A single tryptophan sits in a loop at one end of the site considered here, on a pentapeptide repeat-containing protein from Streptomyces canus. From it the chain runs into a strand of alternating hydrophobic and charged residues, then on through a stretch containing two phenylalanines. The binder is a 66-residue minibinder built from three strands and a helix. All structures and binding outcomes described below come from a predictive model, and none has been measured.

Target sequence: MRYAPAEPRPVPDRLPGTRVPGHTECLAHLADPDRAAYLAGLRPGADIDHRFTPFTHALLDALLDALRDPATGHPRLGSAWFEAATFERDAGFESATFKGDAWFRAATFERVAWFESATFECADRLGPLVCVGRVNLSGAVFGAPVTLSIAARRLECRRTRWSSTAEVRLRYATVDFSHAVFE

Starting binder: GVTVEVEEEEDDDDELTITYDIIIRASSAEDLDEGVKMAEEIMKEIRKKHKGKADIIKNIIIDPNQ

Structure prediction before any mutation:
């Protein structure tokens, strides 16, 4: 995490994550029983708000498991707000369906952001985000016009499906669009 | 169809980052793959010219009606 000036209007190294409703802490900092209760209350298709939350690999897996659609076996989210969230190690969003917003503005990914076969039904933007490693969107489906803004080492977009126009803004990354389908 | 255009924004001196936008417009997967390969060769030349200090933004436009 890059250090920000702390003098006038200091920006702390770790901003508090968005509080879970009914609690004073974000998902990452809840006591275990409170976190378990929150997760047990989630249903596939739920809107979630975990902006500014520091996700371990295991915490993200637990969240997405709580949103798993039993009909498909895969996570299903309504609008998902991960603005300024951080993702330790790999972030596994494989095969997730985002029915609404997929808000990753200012999100940072430590290694690989796995979006293989994810579906973005209505999202109009992904990013601007920073991934130290690679972003794997192979097999992903974009149901609406979208702008992707990604700083990463590599963007993989093999076999992607694009229902409309797209703008993909890349900093540093190599990119692979092999076998993409433009509808 | 595929087009690849390069736009350069010059700095005041050699110690500042020079920004290049490489704009790839394509209407099919085959054309996009070709455009990306062309852009990668252009990026290699830009990096060589500036000893790796250029800031390069690729802007890929997917537009089936192109």
């Amino acid at each position: 995490m890059r250090y920000a000036p702390a003098e006038p209007r200091p920006v702390p190294d770790r901003l508090p994550g968005t509080r879970v409703p009914g609690h004073t802490e974000c998902l990452a900092h809840l006591a275990d029983p409170d976190r378990a209760a929150y997760l047990a209350g989630l249903r596939p298709g739920a809107d979630i708000d975990h902006r500014f939350t520091p996700f371990t690999h295991a915490l993200l897996d637990a969240l997405l498991d709580a949103l798993r659609d039993p009909a498909t076996g895969h996570p299903r989210l309504g609008s998902a707000w991960f603005e300024a969230a951080t993702f330790e190690r790999d972030a596994g969003f494989e095969s997730a369906t985002f029915k609404g917003d997929a808000w990753f503005r200012a999100a940072t990914f430590e290694r690989v952001a796995w979006f293989e076969s994810a579906t973005f039904e209505c999202a109009d933007r992904l990013g601007p985000l920073v991934c130290v490693g690679r972003v794997n969107l192979s097999g992903a489906v974009f149901g609406a016009p979208v702008t992707l803004s990604i700083a990463a080492r590599r963007l993989e977009c093999r076999r992607t499906r694009w229902s409309s126009t797209a703008e993909v803004r890349l900093r540093y990354a190599t990119v692979d669009f092999s076998h993409a389908v433009f509808e | 169809g595929v087009t690849v255009e390069v736009e350069e924004e010059e700095d005041d001196d050699d110690e500042l980052t020079i920004t290049y936008d490489i704009i790839i417009r394509a209407s099919s997967a085959e054309d996009l793959d070709e455009g990306v390969k062309m852009a990668e060769e252009i990026m290699k030349e830009i990096r060589k010219k500036h000893k790796g200090k250029a800031d390069i933004i690729k802007n890929i436009i997917i537009d089936p009606n192109q």

Residues numbered 162 to 183 belong to the target, and those up to 66 to the binder. Initially, the binder's third strand pairs with the target, making backbone hydrogen bonds from Lys58 to Leu170, Ile60 to Val168 and Ile62 to Ala166. Its helix sets Ala29, Leu32 and Val36 against the target's Ala180, Phe177, Phe182 and Val175. Each variant is compared with its parent, the best design up to that point.

The first variant combines Glu40 to Thr, Ile57 to Thr and Ile60 to Leu, and is predicted to weaken binding. In the parent, Glu40 grazes the target's Thr174 and Val175, Ile57 rests against Arg171, and Ile60 against Phe177. The model cannot place the variant with confidence. Less hydrophobic surface at 57 or an altered shape at 60 could be responsible, but the mutations cannot be separated.

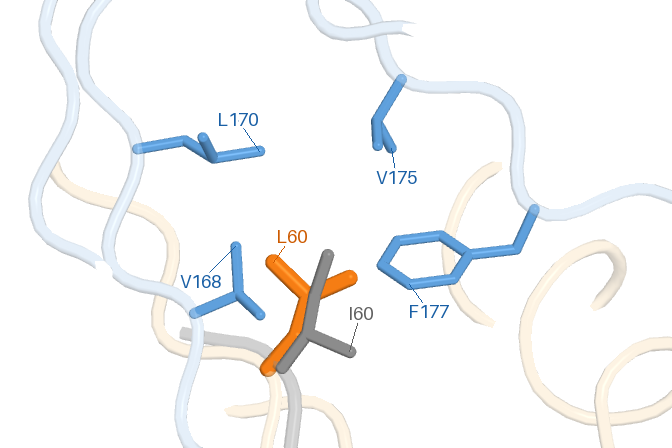
Ile60 to Leu near the target's Val168, Leu170, Val175 and Phe177, with the old side chain gray, the new one orange and target residues blue. Throughout, dashed lines are the polar contacts of just the one model drawn; a bond that most other predictions lack is treated as absent in the text.

Ala54 to Val leaves predicted binding essentially unchanged. Neither side chain at this loop position keeps contact with the target, so the added bulk has little to act on. A new contact elsewhere, between Pro64 and the target's Glu183, brings no evident benefit, and the parent is retained.

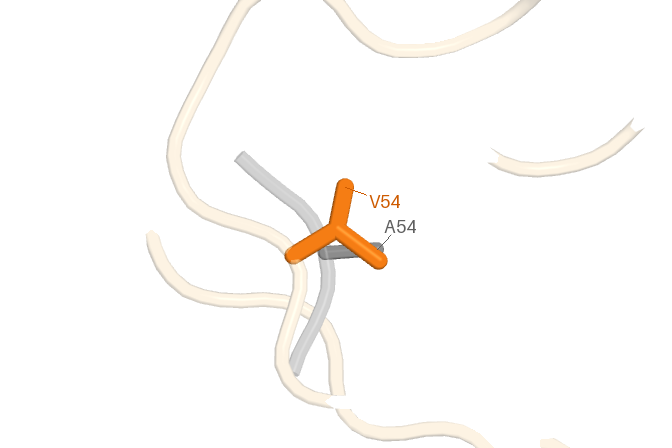
Ala54 to Val, with the old binder laid onto the new pose and no target residue close enough to draw.

Ser27 to Thr together with Asn59 to Ile produces a large predicted loss. Ser27, in a loop, only brushes the target's Phe182, whereas Asn59 lies against Glu167 and hydrogen bonds to it. Isoleucine cannot make that side-chain bond, which may matter in this parent, but the variant has no reliable bound structure from which to judge either mutation.

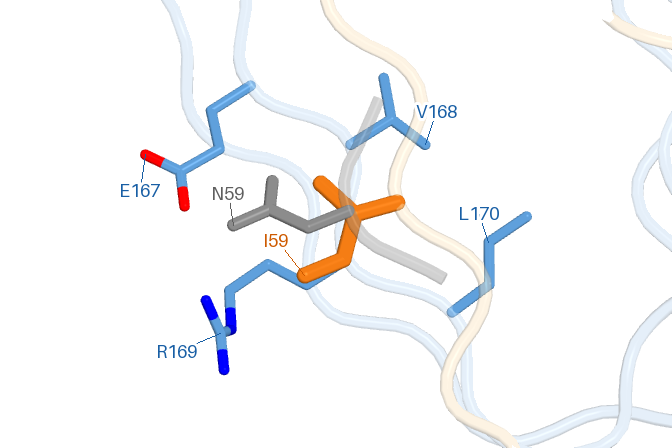
Asn59 to Ile near the target's Glu167, Val168, Arg169 and Leu170, with the variant laid onto the earlier design's pose.

With Lys58 to Asp alone, the binder ranks far worse and its placement becomes uncertain. Besides pairing through its backbone, Lys58 lays its side chain against the target's Leu170 and hydrogen bonds to the backbone of Ala173. Aspartate lacks lysine's long aliphatic stem, and probably brings a charge too close to the hydrophobic Leu170.

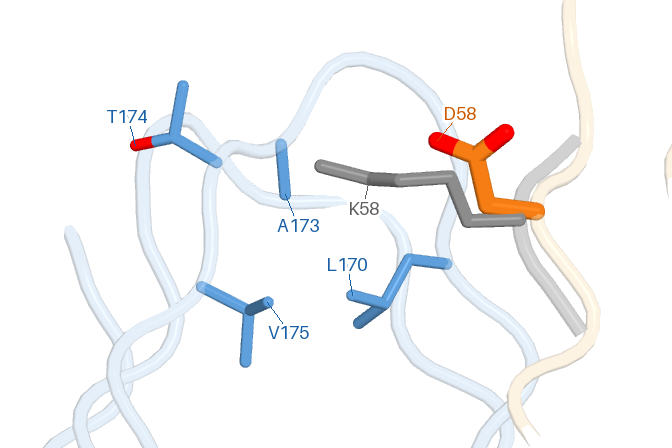
Lys58 to Asp beside the target's Leu170, Ala173, Thr174 and Val175.

Asp33 to Glu gives a predicted gain. From the binder's helix, aspartate scarcely reaches the target's Ser178, while glutamate settles against it and hydrogen bonds to the backbone of His179. The charge is the same, so the likely advantage is the extra methylene, which brings the carboxylate within range. This variant becomes the parent.

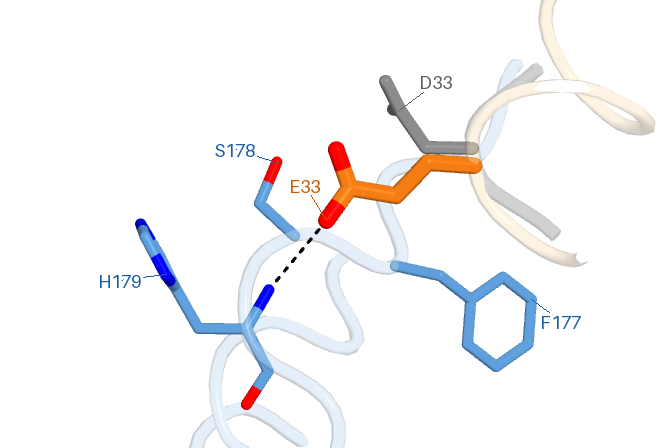
Asp33 to Glu beside the target's Phe177, Ser178 and His179.

Ser28 to Thr and Lys58 to Leu together make the binder more likely to bind, by the model. Position 28 remains at the fringe of the target's Phe182. Leu58 gives up the hydrogen bond to Ala173 but preserves both the backbone pairing and the side-chain contact with Leu170. This suggests that nonpolar contact matters more here than lysine's amine, although the gain belongs to the pair. Both mutations are carried forward.

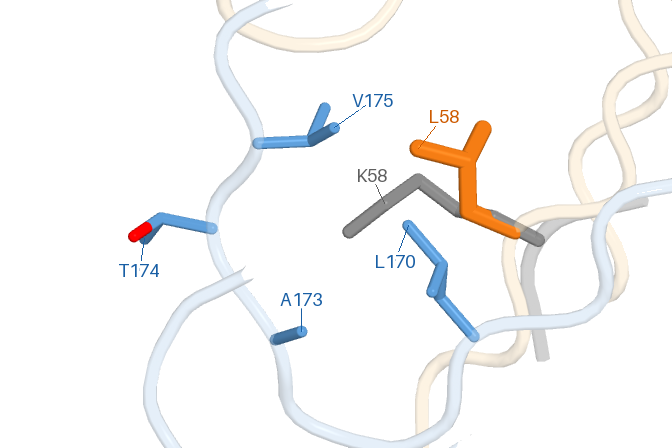
Lys58 to Leu beside the target's Leu170, Ala173, Thr174 and Val175.

Ile57 to Leu with Leu58 to Asp ranks far worse. The parent's Ile57 and Leu58 lie against the target's Arg171 and Leu170 respectively, and the variant cannot be docked convincingly. Since aspartate at 58 caused a large predicted loss by itself earlier, it is the probable cause, and little can be learned about Leu57.

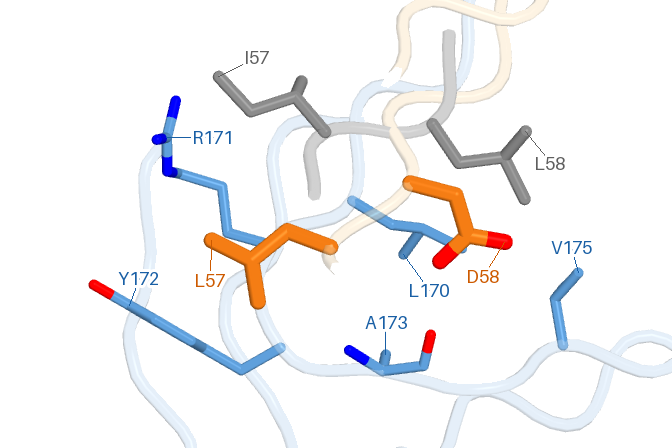
Leu58 to Asp and Ile57 to Leu near the target's Leu170, Arg171, Tyr172, Ala173 and Val175.

The combination of Ala54 to Val, Leu58 to Asp and Asp63 to Leu is predicted to weaken binding severely. Ala54 lies off the interface, Asp63 meets the target's Thr165, and the variant again lacks a dependable pose. Val54 was neutral alone and the effect of Leu63 is unknown, so suspicion falls on the carboxylate beside Leu170.

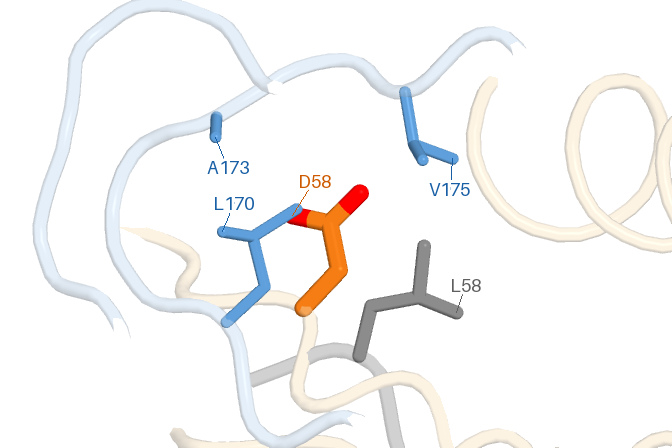
Leu58 to Asp near the target's Leu170, Ala173 and Val175.

Thr28 to Ser with Ala29 to Gly ranks level with the parent, which stays. Without its methyl group, residue 29 no longer sits against the target's Ala180 and only skims it and Phe182. Ile62 also loses contact with Phe177. These contacts appear dispensable here, and the tolerance of Ser28 hints that Leu58 supplied the earlier gain.

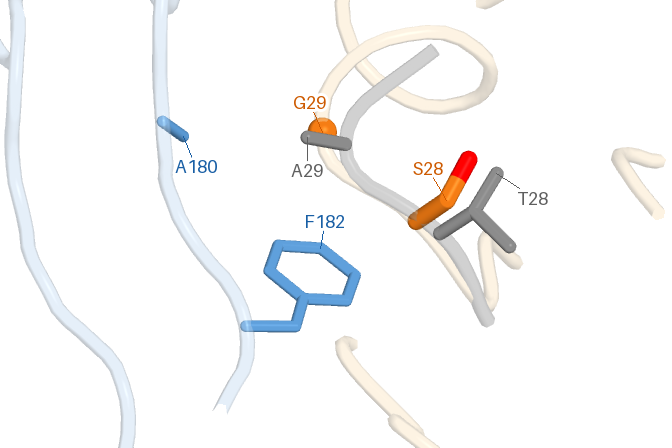
Ala29 to Gly and Thr28 to Ser near the target's Ala180 and Phe182.

A predicted loss follows Thr28 to Val with Asp55 to Tyr. Valine remains as peripheral to Phe182 as threonine was, while Tyr55 trades a salt bridge with the target's Arg171 for a glancing contact with Tyr172. Elsewhere, Ala29 gains contact with Phe182, Ile60 with Val175, and Glu33 a hydrogen bond to Ser178, but Ile62 loses Phe177. The missing charge pair may contribute, though neither mutation is tested alone.

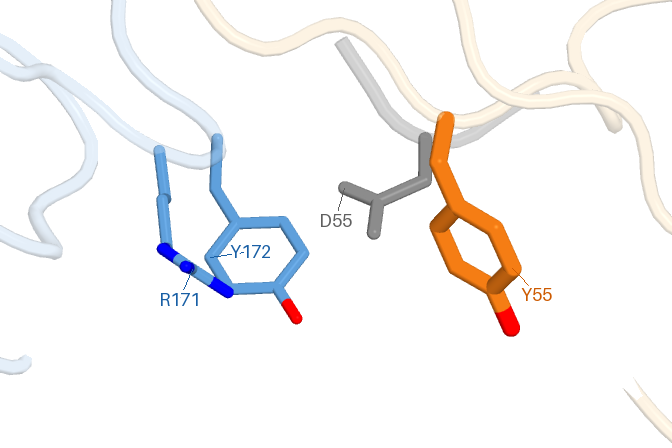
Asp55 to Tyr beside the target's Arg171 and Tyr172.

Ala26 to Ile and Ile60 to Thr leave the binder less likely to bind, by the model. Ile26 makes fuller contact with the target's Phe182, and Thr60 still pairs with Val168 and touches Phe177, but Ala29 parts from Ala180 and Ile62 from Phe177. A smaller, polar residue at 60 plausibly suits this hydrophobic surface less well. Alternatively, the larger Ile26 may shift its neighbours.

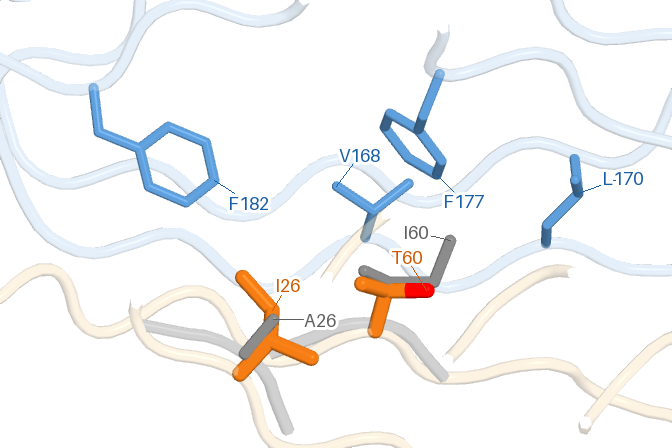
Ile60 to Thr and Ala26 to Ile near the target's Val168, Leu170, Phe177 and Phe182.

Ile57 to Leu with Asn59 to Ile is predicted to strengthen binding. Leu57 contacts the target's Arg169 as well as Arg171, and Ile59 stays against Glu167 without the hydrogen bond. On the helix, Glu40 gains a hydrogen bond to the backbone of Val175. Arginine and glutamate have aliphatic stems, which these hydrophobic side chains may cover. Ile59 appeared earlier in a large predicted loss, with a different parent and partner, so its effect may depend on context. The pair joins the parent.

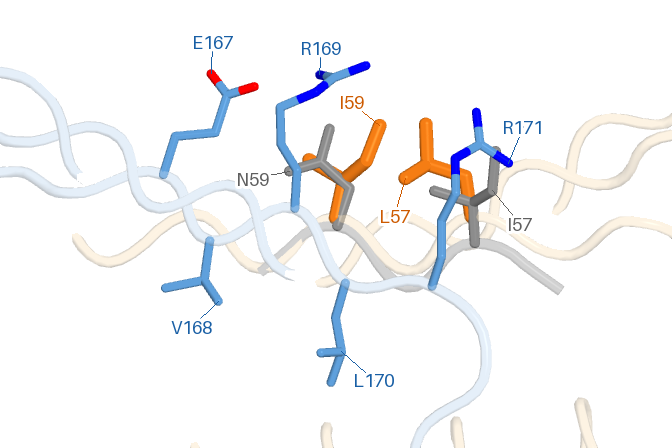
Asn59 to Ile and Ile57 to Leu along the target's strand from Glu167 to Arg171.

Ile46 to Leu with Ile61 to Phe yields no clear predicted change and is not retained. Helix position 46 stays away from the target. Whereas Ile61 hardly reaches Ala166, Phe61 lies against Glu167, and Ile59 moves from Glu167 to Arg169. The ring seems to redistribute contact along the target's strand more than add to it.

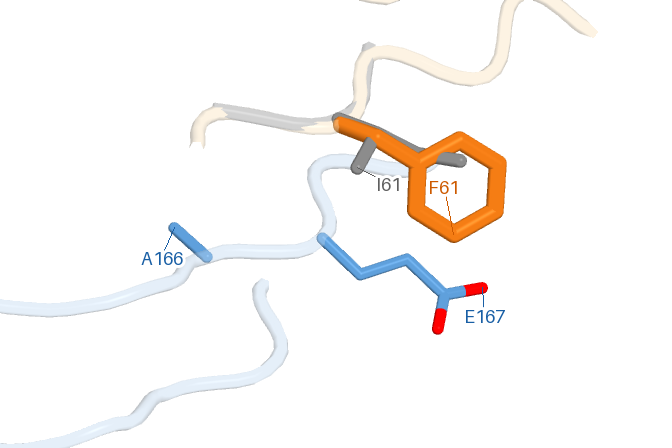
Ile61 to Phe beside the target's Ala166 and Glu167.

The variant carrying Thr17 to Ile, Asp31 to Glu and Asp63 to Lys ranks better and becomes the parent. Positions 17 and 31 have no stable contact with the target, and Lys63 meets Thr165 just as aspartate did. The salt bridge between Asp55 and Arg171 disappears, so it is evidently not essential. The contacts do not explain the gain. Isoleucine's preference for strands and glutamate's for helices might steady the binder's own fold.

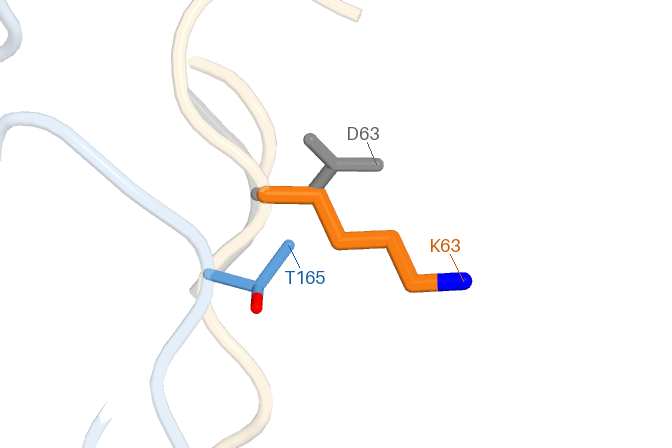
Asp63 to Lys beside the target's Thr165.

Leu58 to Phe, made alone, brings a large predicted loss. Leucine fits against the target's Leu170, whereas with phenylalanine the model finds no convincing complex. Hydrophobicity is therefore not sufficient. The rigid ring is probably too bulky for a space that accepts leucine or a flexible lysine, and may obstruct the strand pairing.

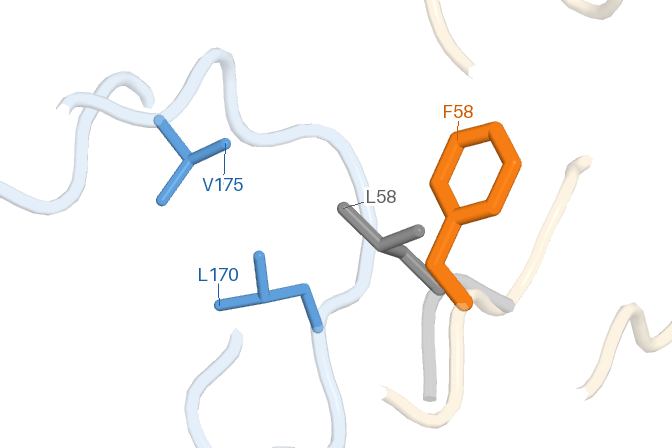
Leu58 to Phe beside the target's Leu170 and Val175.

Predicted binding holds steady with Glu5 to Lys, Thr19 to Tyr and Ile61 to Phe. The first two lie on strands away from the target, and Phe61 again takes over Glu167 from Ile59. Glu40 gains contact with Thr174 and the Asp55 salt bridge returns, yet the variant does not displace the parent.

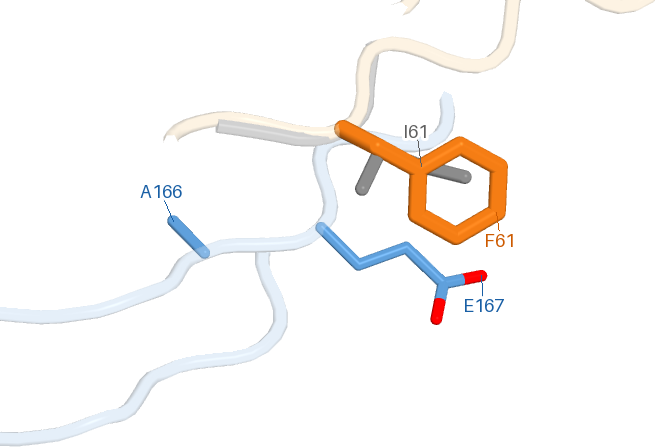
Ile61 to Phe next to the target's Ala166 and Glu167.

Thr19 to Tyr, Ser27 to Thr and Ile61 to Phe together rank about the same as the parent. Tyr19 is remote from the target, Thr27 only brushes Phe182, and Phe61 replaces Ile59 against Glu167. Ala29 gains Phe182, Glu40 gains Thr174 and Asp55 recovers its salt bridge, while Pro64 loses Trp162 and Ser164. These shifts may offset one another, and the parent stands.

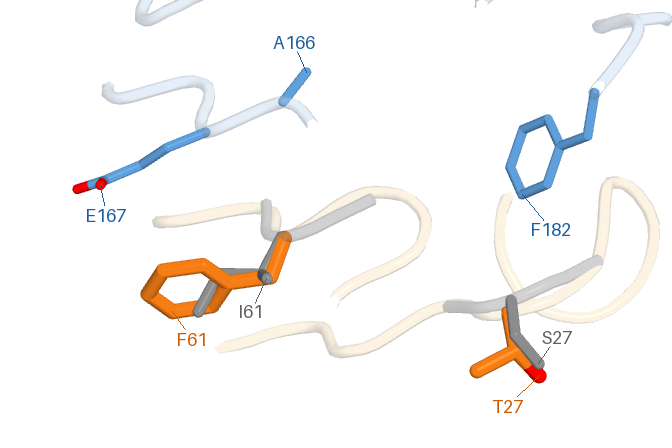
Ile61 to Phe and Ser27 to Thr near the target's Ala166, Glu167 and Phe182.

With just Ser27 to Thr and Ile61 to Phe, the model finds binding neither more nor less likely. Thr27 remains peripheral, Phe61 meets the target's Glu167, and Glu40 meets Thr174. Lys63 forms hydrogen bonds to the backbone of Trp162 and Ser163, but Pro64 withdraws from Trp162, Ser164 and Phe182. The binder's tail apparently exchanges one arrangement for another of similar value.

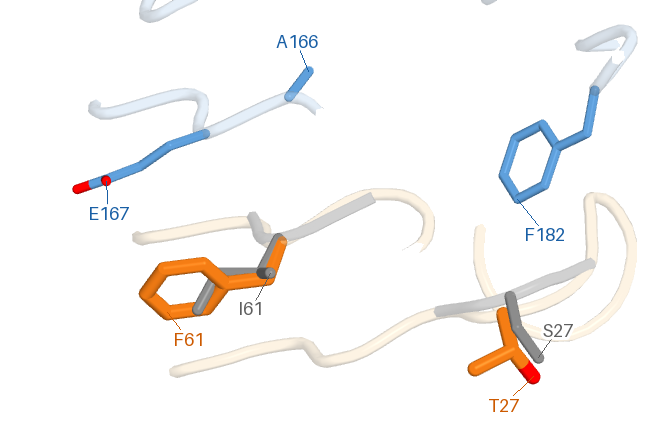
Ile61 to Phe and Ser27 to Thr, shown with the target's Ala166, Glu167 and Phe182.

The best design overall is therefore the variant that introduced Ile17, Glu31 and Lys63, which also inherits Thr28, Glu33, Leu57, Leu58 and Ile59. It ranks far better than the starting binder, and its interface is predicted with confidence.

Final binder: GVTVEVEEEEDDDDELIITYDIIIRASTAEELEEGVKMAEEIMKEIRKKHKGKADILLIIIIKPNQ

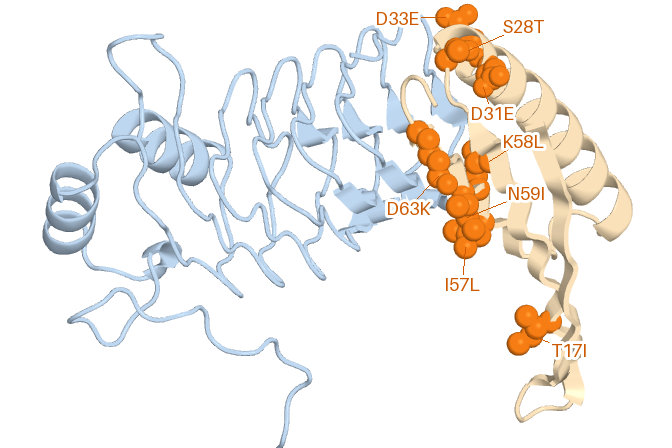
The final complex, with the target pale blue, the binder pale orange and side chains that differ from the start as orange spheres.

Against this target, the predictions favor a binder strand that pairs through positions 58, 60 and 62 with the target's Leu170, Val168 and Ala166, and presents aliphatic side chains at those positions. Position 58 is the most clearly selective, with leucine in the best design, lysine tolerated, and aspartate and phenylalanine to be avoided. Ile60 against Phe177 is best kept, since both replacements occurred in variants that ranked worse, albeit alongside other mutations. Ile62 meets Trp162, Phe177 and Phe182 throughout the aromatic end of the site, with Pro64 beside it, though neither was varied. On the strand's other face, Leu57 and Ile59 are favored as a pair against Arg169, Arg171 and Glu167.

On the helix, Leu32 and Val36 provide hydrophobic cover for Phe177, Phe182 and Val175, while Glu40 bonds to the backbone of Val175. Position 33 is better served by glutamate than aspartate, apparently because it reaches the backbone of His179. An aromatic ring at 61 or extra bulk at 54 offers no predicted advantage. What the model favors is an intact strand pairing, nonpolar side chains sized to their spaces, and polar groups long enough to reach the target's backbone.